The target is a nucleotidyltransferase domain-containing protein from Bacteroidota.

Target sequence: MKSPITMDSILQTLHNSLPALKSKYPLQTLGVYGSYSRGEETTNSDLDIVYETLPNTYLTLHNFLSLQQDLNQITQLKIDLVNKKYMNDVVWLTAQKDVVYV

Starting antibody Fv, numbered sequentially along each chain: VH: EVQLQESGPSLVKPSQTLSLTCSVTGDSITDNLWSWIRKFPGNKLEYMGYILRKRSILYHPSLKSRISITRDTSKNQYYLQLNSVTTEDTATYYCARLDGGYWGQGTSVTVSS VL: DIVLTQSPATLSVTPGDSVSLSCRASQSVGNDLHWYQQKSHESPRLLIKYATTLQSGIPSRFSGSGSGTDFTLSINSVETEDFGMYFCQQSYDELPTFGGGTKLEIK

Predicted starting complex, target first:
């Protein structure tokens, strides 16, 4: 019987993958927020991920979609990916209280 | 054929919230990225933001304190809310698929007392 | 932000003339640069994607060239339906930006 995916297992999986992700994308930080970080997730919950890029770097739209797909493959969860730079300020005020950085 | 159509008020008072709807036919809003763009008097175009998923949303930094883009997949619609509008928000508002191939007809919004 | 500067702001021509419209990016955008036409009371129309790729249904008198920071939209033998605004747009950054536009008008 497969156990539900837990926040600890997600963080471990992302941590193990972070070197490969940073070699492919100019990531400064990668964080989990939302229901998984608060322990409120259900079986249908998306994984909310926020990132920052290295100074003076950009993700193209293609790179953004590729990163989302890579994270989906790594975690086997549906991903809601957002660049902190373009995030709604009110949403960030709430998210920053709960974010767990990888 | 993919078609997009904007709807909402043509006149909004300063300090109020501008709310617009984009109705999409011929495509599912779950399958692409969907954007809001506006054209100011003087022909300047500004990309306001786009939505991919419920919380996978990008906003222009100048608007990120007062803009919200949401969707309703059951209605195949997505929405713009712009809070605390001023006369500088007077523009023609477009919804568009992010690839640039499909645009709504545009809706003229005036912010005036 | 990546700033796109279009020149000239206005270009007055007679039908039959051949013209070139310039778009300069504040930094390299590779080939992630696209061109739109917008006529009065119409929505923007995508002409060229990725600097050079002519979109389906767009007349062959339109062409695009350039890469990096300097891009050109060319119209060979302008026709009366070509008058209107032309915008470049970059997609190198997640947040697209538009140039200020060039107005193509009848002389």
């Amino acid at each position: 019987m497969k156990s539900p995916i837990t926040m600890d297992s997600i963080l471990q999986t992302l941590h193990n993958s972070l070197p490969a992700l940073k070699s492919k994308y100019p990531l400064q930080t990668l964080g989990v927020y939302g229901s998984y970080s608060r322990g409120e997730e259900t079986t249908n919950s998306d994984l909310d991920i926020v990132y920052e890029t290295l100074p003076n770097t950009y993700l193209t739209l293609h790179n953004f979609l590729s990163l989302q797909q890579d994270l989906n493959q790594i975690t086997q969860l549906k991903i809601d990916l957002v660049n902190k730079k373009y995030m709604n300020d009110v949403v960030w005020l709430t998210a920053q209280k709960d974010v767990v950085y990888v | 054929e993919v078609q997009l159509q904007e709807s909402g008020p043509s006149l909004v008072k300063p300090s109020q919230t501008l709310s617009l709807t984009c109705s999409v036919t011929g495509d599912s809003i779950t399958d692409n990225l969907w954007s809001w763009i506006r054209k100011f008097p003087g022909n300047k175009l500004e990309y306001m933001g786009y939505i991919l998923r419920k919380r996978s949303i990008l906003y222009h930094p100048s608007l990120k304190s007062r803009i919200s883009i949401t969707r309703d997949t059951s209605k195949n619609q997505y929405y713009l809310q712009l809070n605390s509008v001023t006369t500088e928000d007077t523009a023609t508002y477009y919804c568009a698929r992010l690839d640039g191939g499909y645009w709504g007809q545009g809706t003229s919004v005036t912010v005036s007392s | 932000d990546i700033v796109l500067t279009q020149s000239p702001a206005t270009l007055s021509v007679t039908p039959g003339d051949s013209v070139s419209l310039s778009c300069r990016a504040s930094q390299s955008v590779g080939n992630d640069l696209h061109w739109y036409q917008q006529k009065s009371h119409e929505s923007p129309r995508l002409l060229i994607k990725y600097a050079t790729t002519l979109q389906s249904g767009i007349p062959s008198r339109f062409s695009g060239s350039g890469s990096g920071t300097d891009f050109t939209l060319s119209i060979n033998s302008v026709e009366t339906e070509d008058f209107g605004m032309y915008f470049c747009q970059q997609s190198y950054d997640e947040l697209p930006t538009f140039g200020g536009g060039t107005k193509l008008e009848i002389k």

The structures and binding effects described here are plausible, but all are computed rather than measured.

## Round 1: VH T30 and VL Y92

VH T30->S changes a CDR-H1 residue with no steady target contact, while VL Y92->I changes a CDR-L3 tyrosine lying against target Y58 and T60. The pair is predicted to be harmful. VH S30 stays clear of the target and VL I92 keeps both neighbours, but VL Q27 no longer packs against target Y58. This round cannot divide the blame.

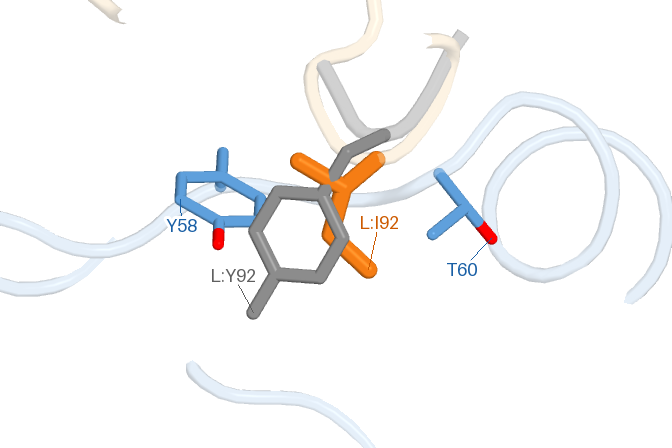
VL Y92->I beside target Y58 and T60, with the old side chain gray, the new one orange and target residues blue. Throughout, dashed lines are the polar contacts of just the one model drawn; the discussion ignores those that don't recur across predictions.

## Round 2: VL Y92

VL Y92->I is now made alone, removing the ring that rests on target Y58 and T60. It is predicted to destabilize the complex. The isoleucine reaches both residues and VH L33 picks up target L61, but VL Q27 and VL D93 lose their packing on target Y58. The branched side chain probably supports this patch less well than tyrosine.

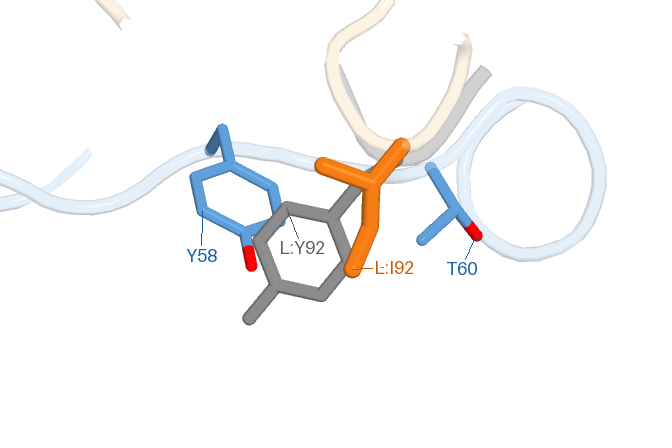
VL Y92->I with target Y58 and T60.

## Round 3: VL L95

VL L95->F enlarges a CDR-L3 leucine that packs against target Y86. The predicted effect is damaging. No reliable binding mode emerges, so new contacts cannot be read; the rigid ring may be too bulky for the space.

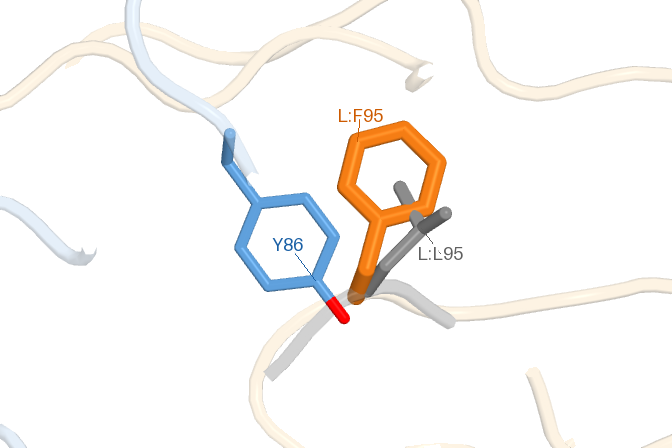
VL L95->F with target Y86.

## Round 4: VL Y92, D93 and L95

VL Y92->I and VL L95->F are joined by VL D93->W. The tyrosine touches target Y58 and T60, the leucine touches target Y86, and the aspartate lies on target Y58 while hydrogen bonding to Y86. Together they are predicted to be harmful, and the docking is uncertain. Two of these replacements already score poorly alone, so we learn little about tryptophan.

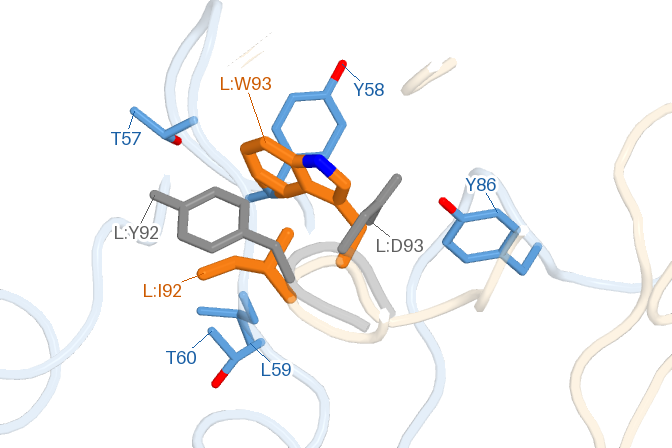
VL D93->W and VL Y92->I with target T57, Y58, L59, T60 and Y86.

## Round 5: VH S56 and VL L95

VH S56->N alters a CDR-H2 serine that touches target D80 and hydrogen bonds to the target L81 backbone. With it comes VL L95->F, against target Y86. This combination is predicted to be severely damaging. Again the binder has no dependable placement, as with the phenylalanine alone, and contacts cannot explain the larger drop.

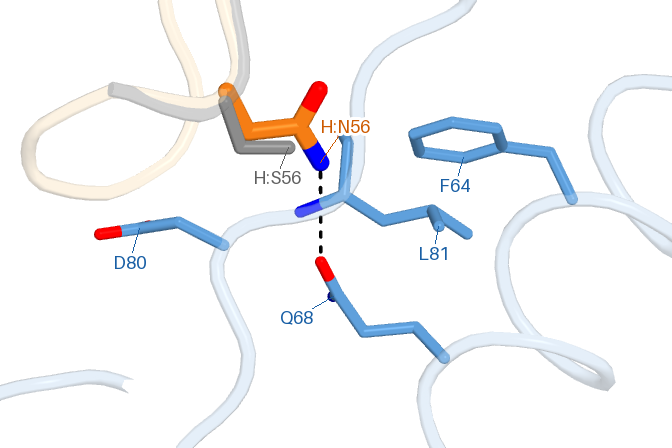
VH S56->N with target F64, Q68, D80 and L81.

## Round 6: VH L33, VH S56 and VL D93

VH L33->F changes a CDR-H1 leucine resting on target L65. It accompanies VH S56->N, where serine meets target D80 and L81, and VL D93->W, where aspartate meets target Y58 and Y86. The trio is predicted to stabilize the complex and becomes the incumbent.

VH F33 spans target L61 and L65. VH N56 keeps the L81 backbone bond and adds a hydrogen bond to target Q68. VL W93 gives up the Y86 bond but covers target Y58, L59 and T60. Meanwhile, VH R53 loses its bonds to target I79 and D80, and VH L98 leaves target L61. Broader nonpolar packing and the amide's longer reach plausibly outweigh these losses, though no single replacement can take the credit.

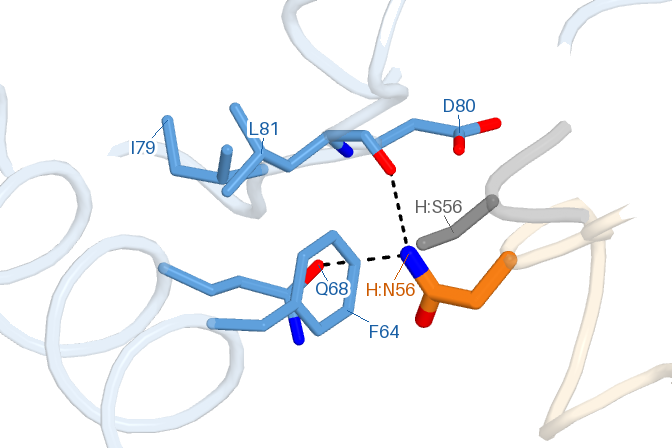
VH S56->N with target F64, Q68, I79, D80 and L81.

## Round 7: VL E94

VL E94->P replaces a CDR-L3 glutamate that hydrogen bonds to target Y51 and N83, pairs backbone to backbone with L59, and packs on L59, F64 and Y86. The replacement is predicted to destabilize the complex greatly, leaving no trustworthy pose. Proline has neither a carboxylate nor a backbone NH, so it probably dismantles much of this network.

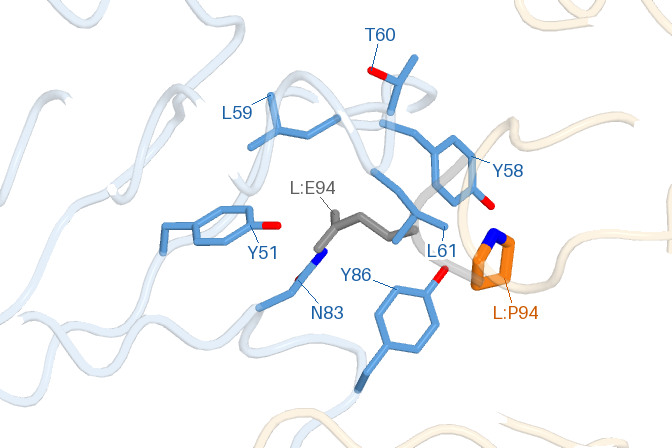
VL E94->P with target Y51, Y58, L59, T60, L61, N83 and Y86.

## Round 8: VH R55, VH N56 and VL W93

VH R55->H changes an arginine that forms a salt bridge with target D48 and touches D80. VH N56->S shortens the residue bonded to target Q68 and L81, and VL W93->G removes the ring over target Y58, L59 and T60. The set is predicted to be damaging.

VH H55 touches both aspartates without a salt bridge, VH S56 keeps only the L81 bond, and VL G93 merely grazes the target. VH R53, VL Q27 and VL Y92 gain contacts, apparently too little to offset the lost charge, reach and surface.

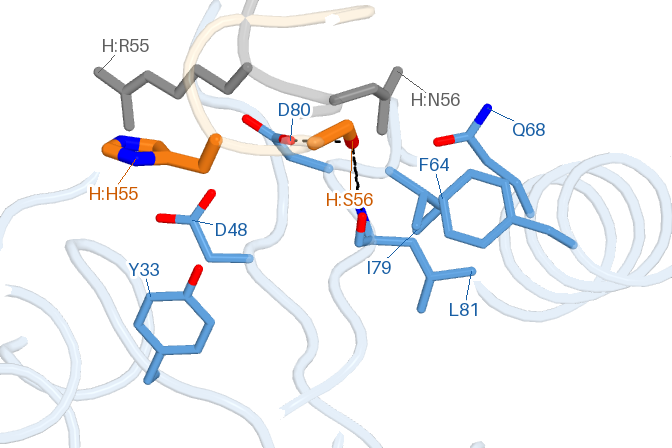
VH N56->S and VH R55->H with target Y33, D48, F64, Q68, I79, D80 and L81.

## Round 9: VL Y92

In the incumbent, VL Y92 lies against target T60 and shares a backbone hydrogen bond with L61. VL Y92->P is predicted to be very harmful. The model cannot place the binder with confidence; proline may distort the loop and disrupt that backbone pairing.

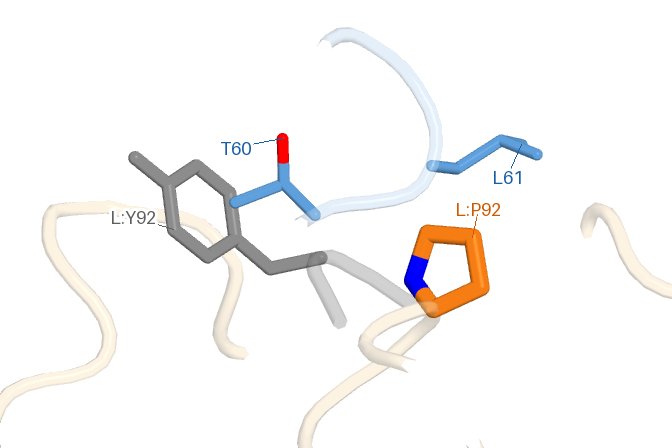
VL Y92->P with target T60 and L61.

## Round 10: VH G100 and VL V29

VH G100->K in CDR-H3 and VL V29->L in CDR-L1 change residues without steady target contacts. The pair is predicted to be advantageous, and both enter the incumbent. Neither new side chain engages the target, so contacts do not explain the gain. An indirect effect on loop shape is possible.

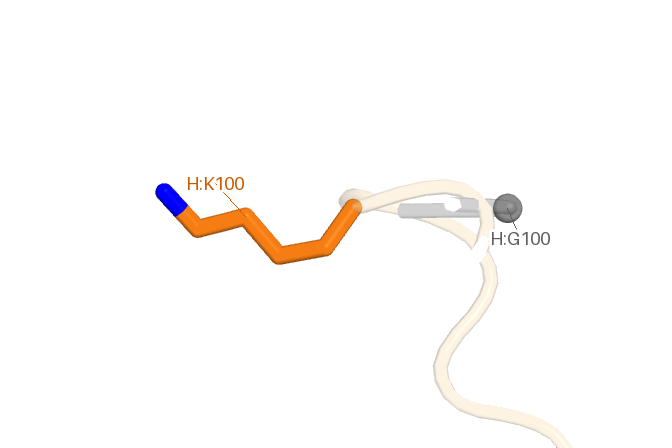
VH G100->K, with the old binder laid onto the new pose and no target residue close enough to draw.

## Round 11: VH L52

VH L52->F enlarges a CDR-H2 leucine that has no consistent contact with the target. It is predicted to be helpful and is carried forward. VH F52 now packs on target L65, and VH R55 gains a salt bridge to target D46. The ring probably reaches a nonpolar helix surface that leucine falls short of.

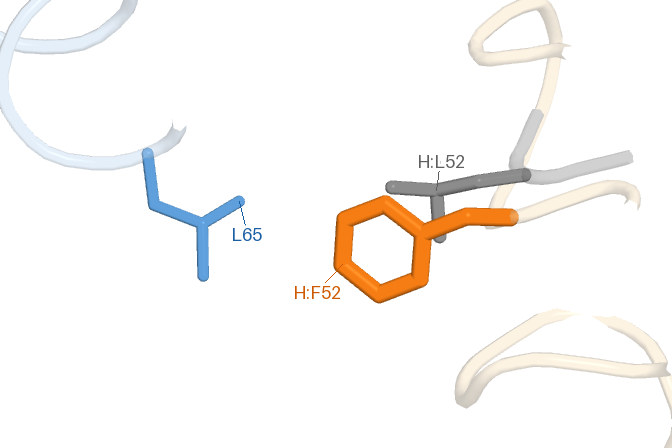
VH L52->F with target L65.

## Round 12: VL Q27 and Y92

VL Q27->V changes a CDR-L1 glutamine that only brushes target Y58. VL Y92->W enlarges the residue that packs on target T60 and bonds to the L61 backbone. The prediction is that they destabilize the complex. VL V27 makes no steady contact, and VL W92 simply reproduces the tyrosine's interactions. So small a contact change leaves the cause unclear.

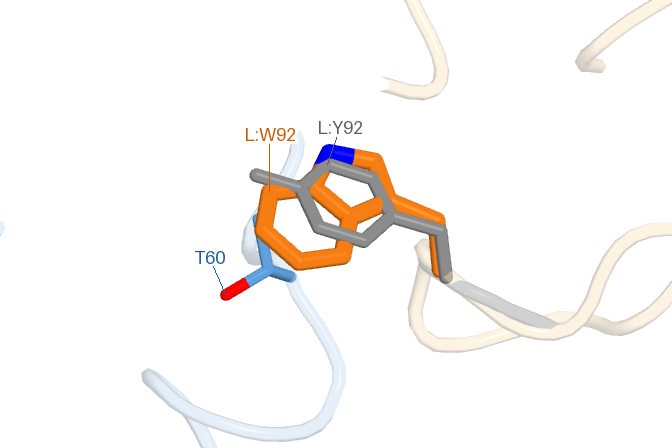
VL Y92->W with target T60.

## Round 13: VH F33 and VL Y92

VH F33->Y adds a hydroxyl to the ring now resting on target L61, while VL Y92->F removes one from the residue meeting target T60 and L61. This exchange is predicted to be harmful. Both positions keep their contacts, but VH N56 loses its bond to the target L81 backbone. A subtle repositioning could be responsible, caused by either replacement.

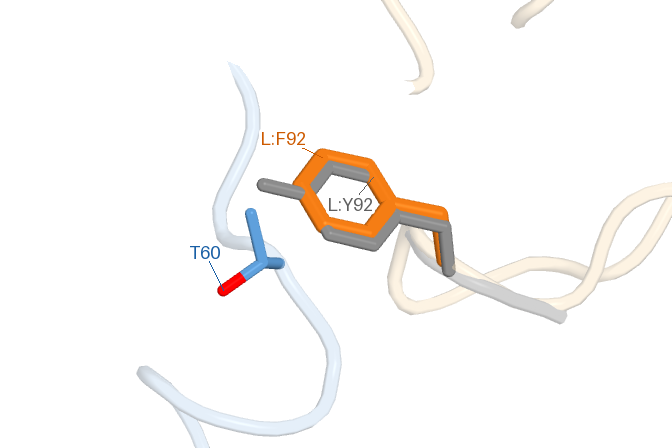
VL Y92->F with target T60.

## Round 14: VH Y59 and VL E94

VH Y59->E changes a CDR-H2 tyrosine that packs on target N88 and pairs with the Y86 backbone. VL E94->W replaces the glutamate bonded to target Y51, N83 and L59. A heavily damaging effect is predicted.

The binder shifts, and VH E59 loses steady contact. VL W94 bonds to the target L59 backbone and packs on T60, L61 and F64, but misses Y51 and N83. VH F52 and VH R53 gain contacts, while VH R55, VH N56 and VH L58 lose their links to target D46, Q68 and Y86, respectively. Disturbing two anchors at once probably costs more than the new packing returns.

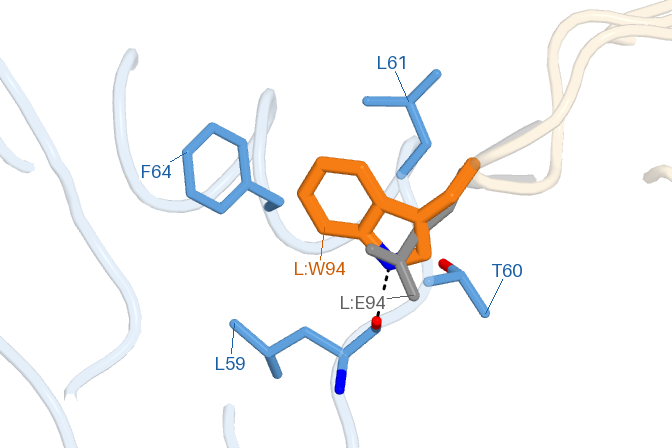
VL E94->W with target L59, T60, L61 and F64, the old binder laid onto the new pose.

## Round 15: VL L29, W93 and E94

VL L29->V reverts a residue away from the target, VL W93->G strips the ring from target Y58, L59 and T60, and VL E94->Q neutralizes the glutamate bonded to target Y51, N83 and L59. They are predicted to destabilize the complex substantially.

VL V29 remains out of contact and VL G93 hardly reaches the target. VL Q94 keeps target Y51, F64 and Y86 but loses N83 and L59. VL Q27 gains a hydrogen bond to target Y58, while VH R55 loses its D46 salt bridge. The loosened CDR-L3 contacts are the likeliest cause.

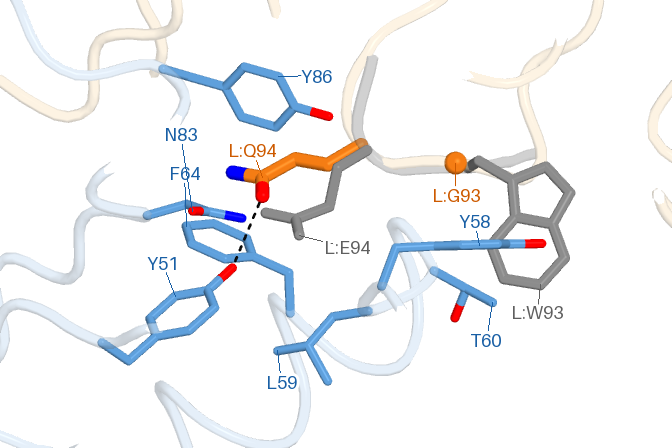
VL E94->Q and VL W93->G with target Y51, Y58, L59, T60, F64, N83 and Y86.

## What the target wants

The best design is the incumbent from round 11, carrying VH L33->F, L52->F, S56->N and G100->K, with VL V29->L and D93->W. It is predicted to bind far better than the start, with a confidently modelled interface.

Its sequence: VH: EVQLQESGPSLVKPSQTLSLTCSVTGDSITDNFWSWIRKFPGNKLEYMGYIFRKRNILYHPSLKSRISITRDTSKNQYYLQLNSVTTEDTATYYCARLDKGYWGQGTSVTVSS VL: DIVLTQSPATLSVTPGDSVSLSCRASQSLGNDLHWYQQKSHESPRLLIKYATTLQSGIPSRFSGSGSGTDFTLSINSVETEDFGMYFCQQSYWELPTFGGGTKLEIK

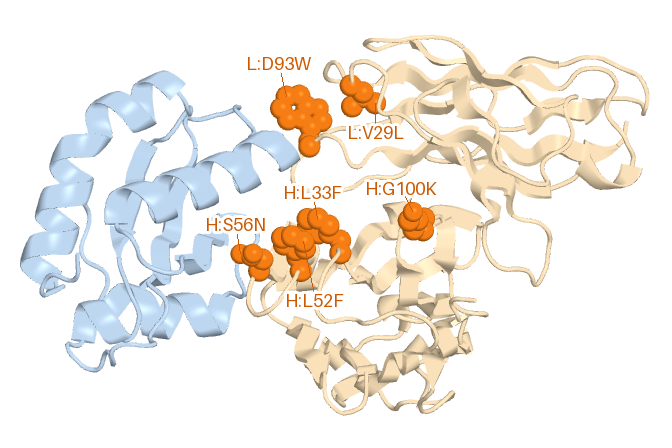
The whole final complex, with the target pale blue, the binder pale orange and side chains that differ from the start as orange spheres.

The predictions favor aromatic cover on the target's exposed nonpolar surface: VH F33 on L61, VH F52 on L65, and VL W93 across Y58 to T60. Of these, only VH F52 is tested alone. They also favor polar partners with enough reach: VL E94 for target Y51 and N83, VH N56 for Q68 and the L81 backbone, and positively charged VH R55 for the acidic patch around D46 and D80.

VL Y92 and VL L95 are best kept, since every design altering either fares worse. VH L58 and Y59 hold target Y86 and N88, and the framework contributes too, with salt bridges from VH K64 to target D89 and VL D1 to target K85. VH K100 and VL L29 help as a pair, for reasons unknown.

The predictions argue against proline at VL 92 or 94 and phenylalanine at VL 95. On evidence from combined replacements, they also disfavor glycine at VL 93, glutamate at VH 59, and trading VL E94 for a neutral or bulky side chain.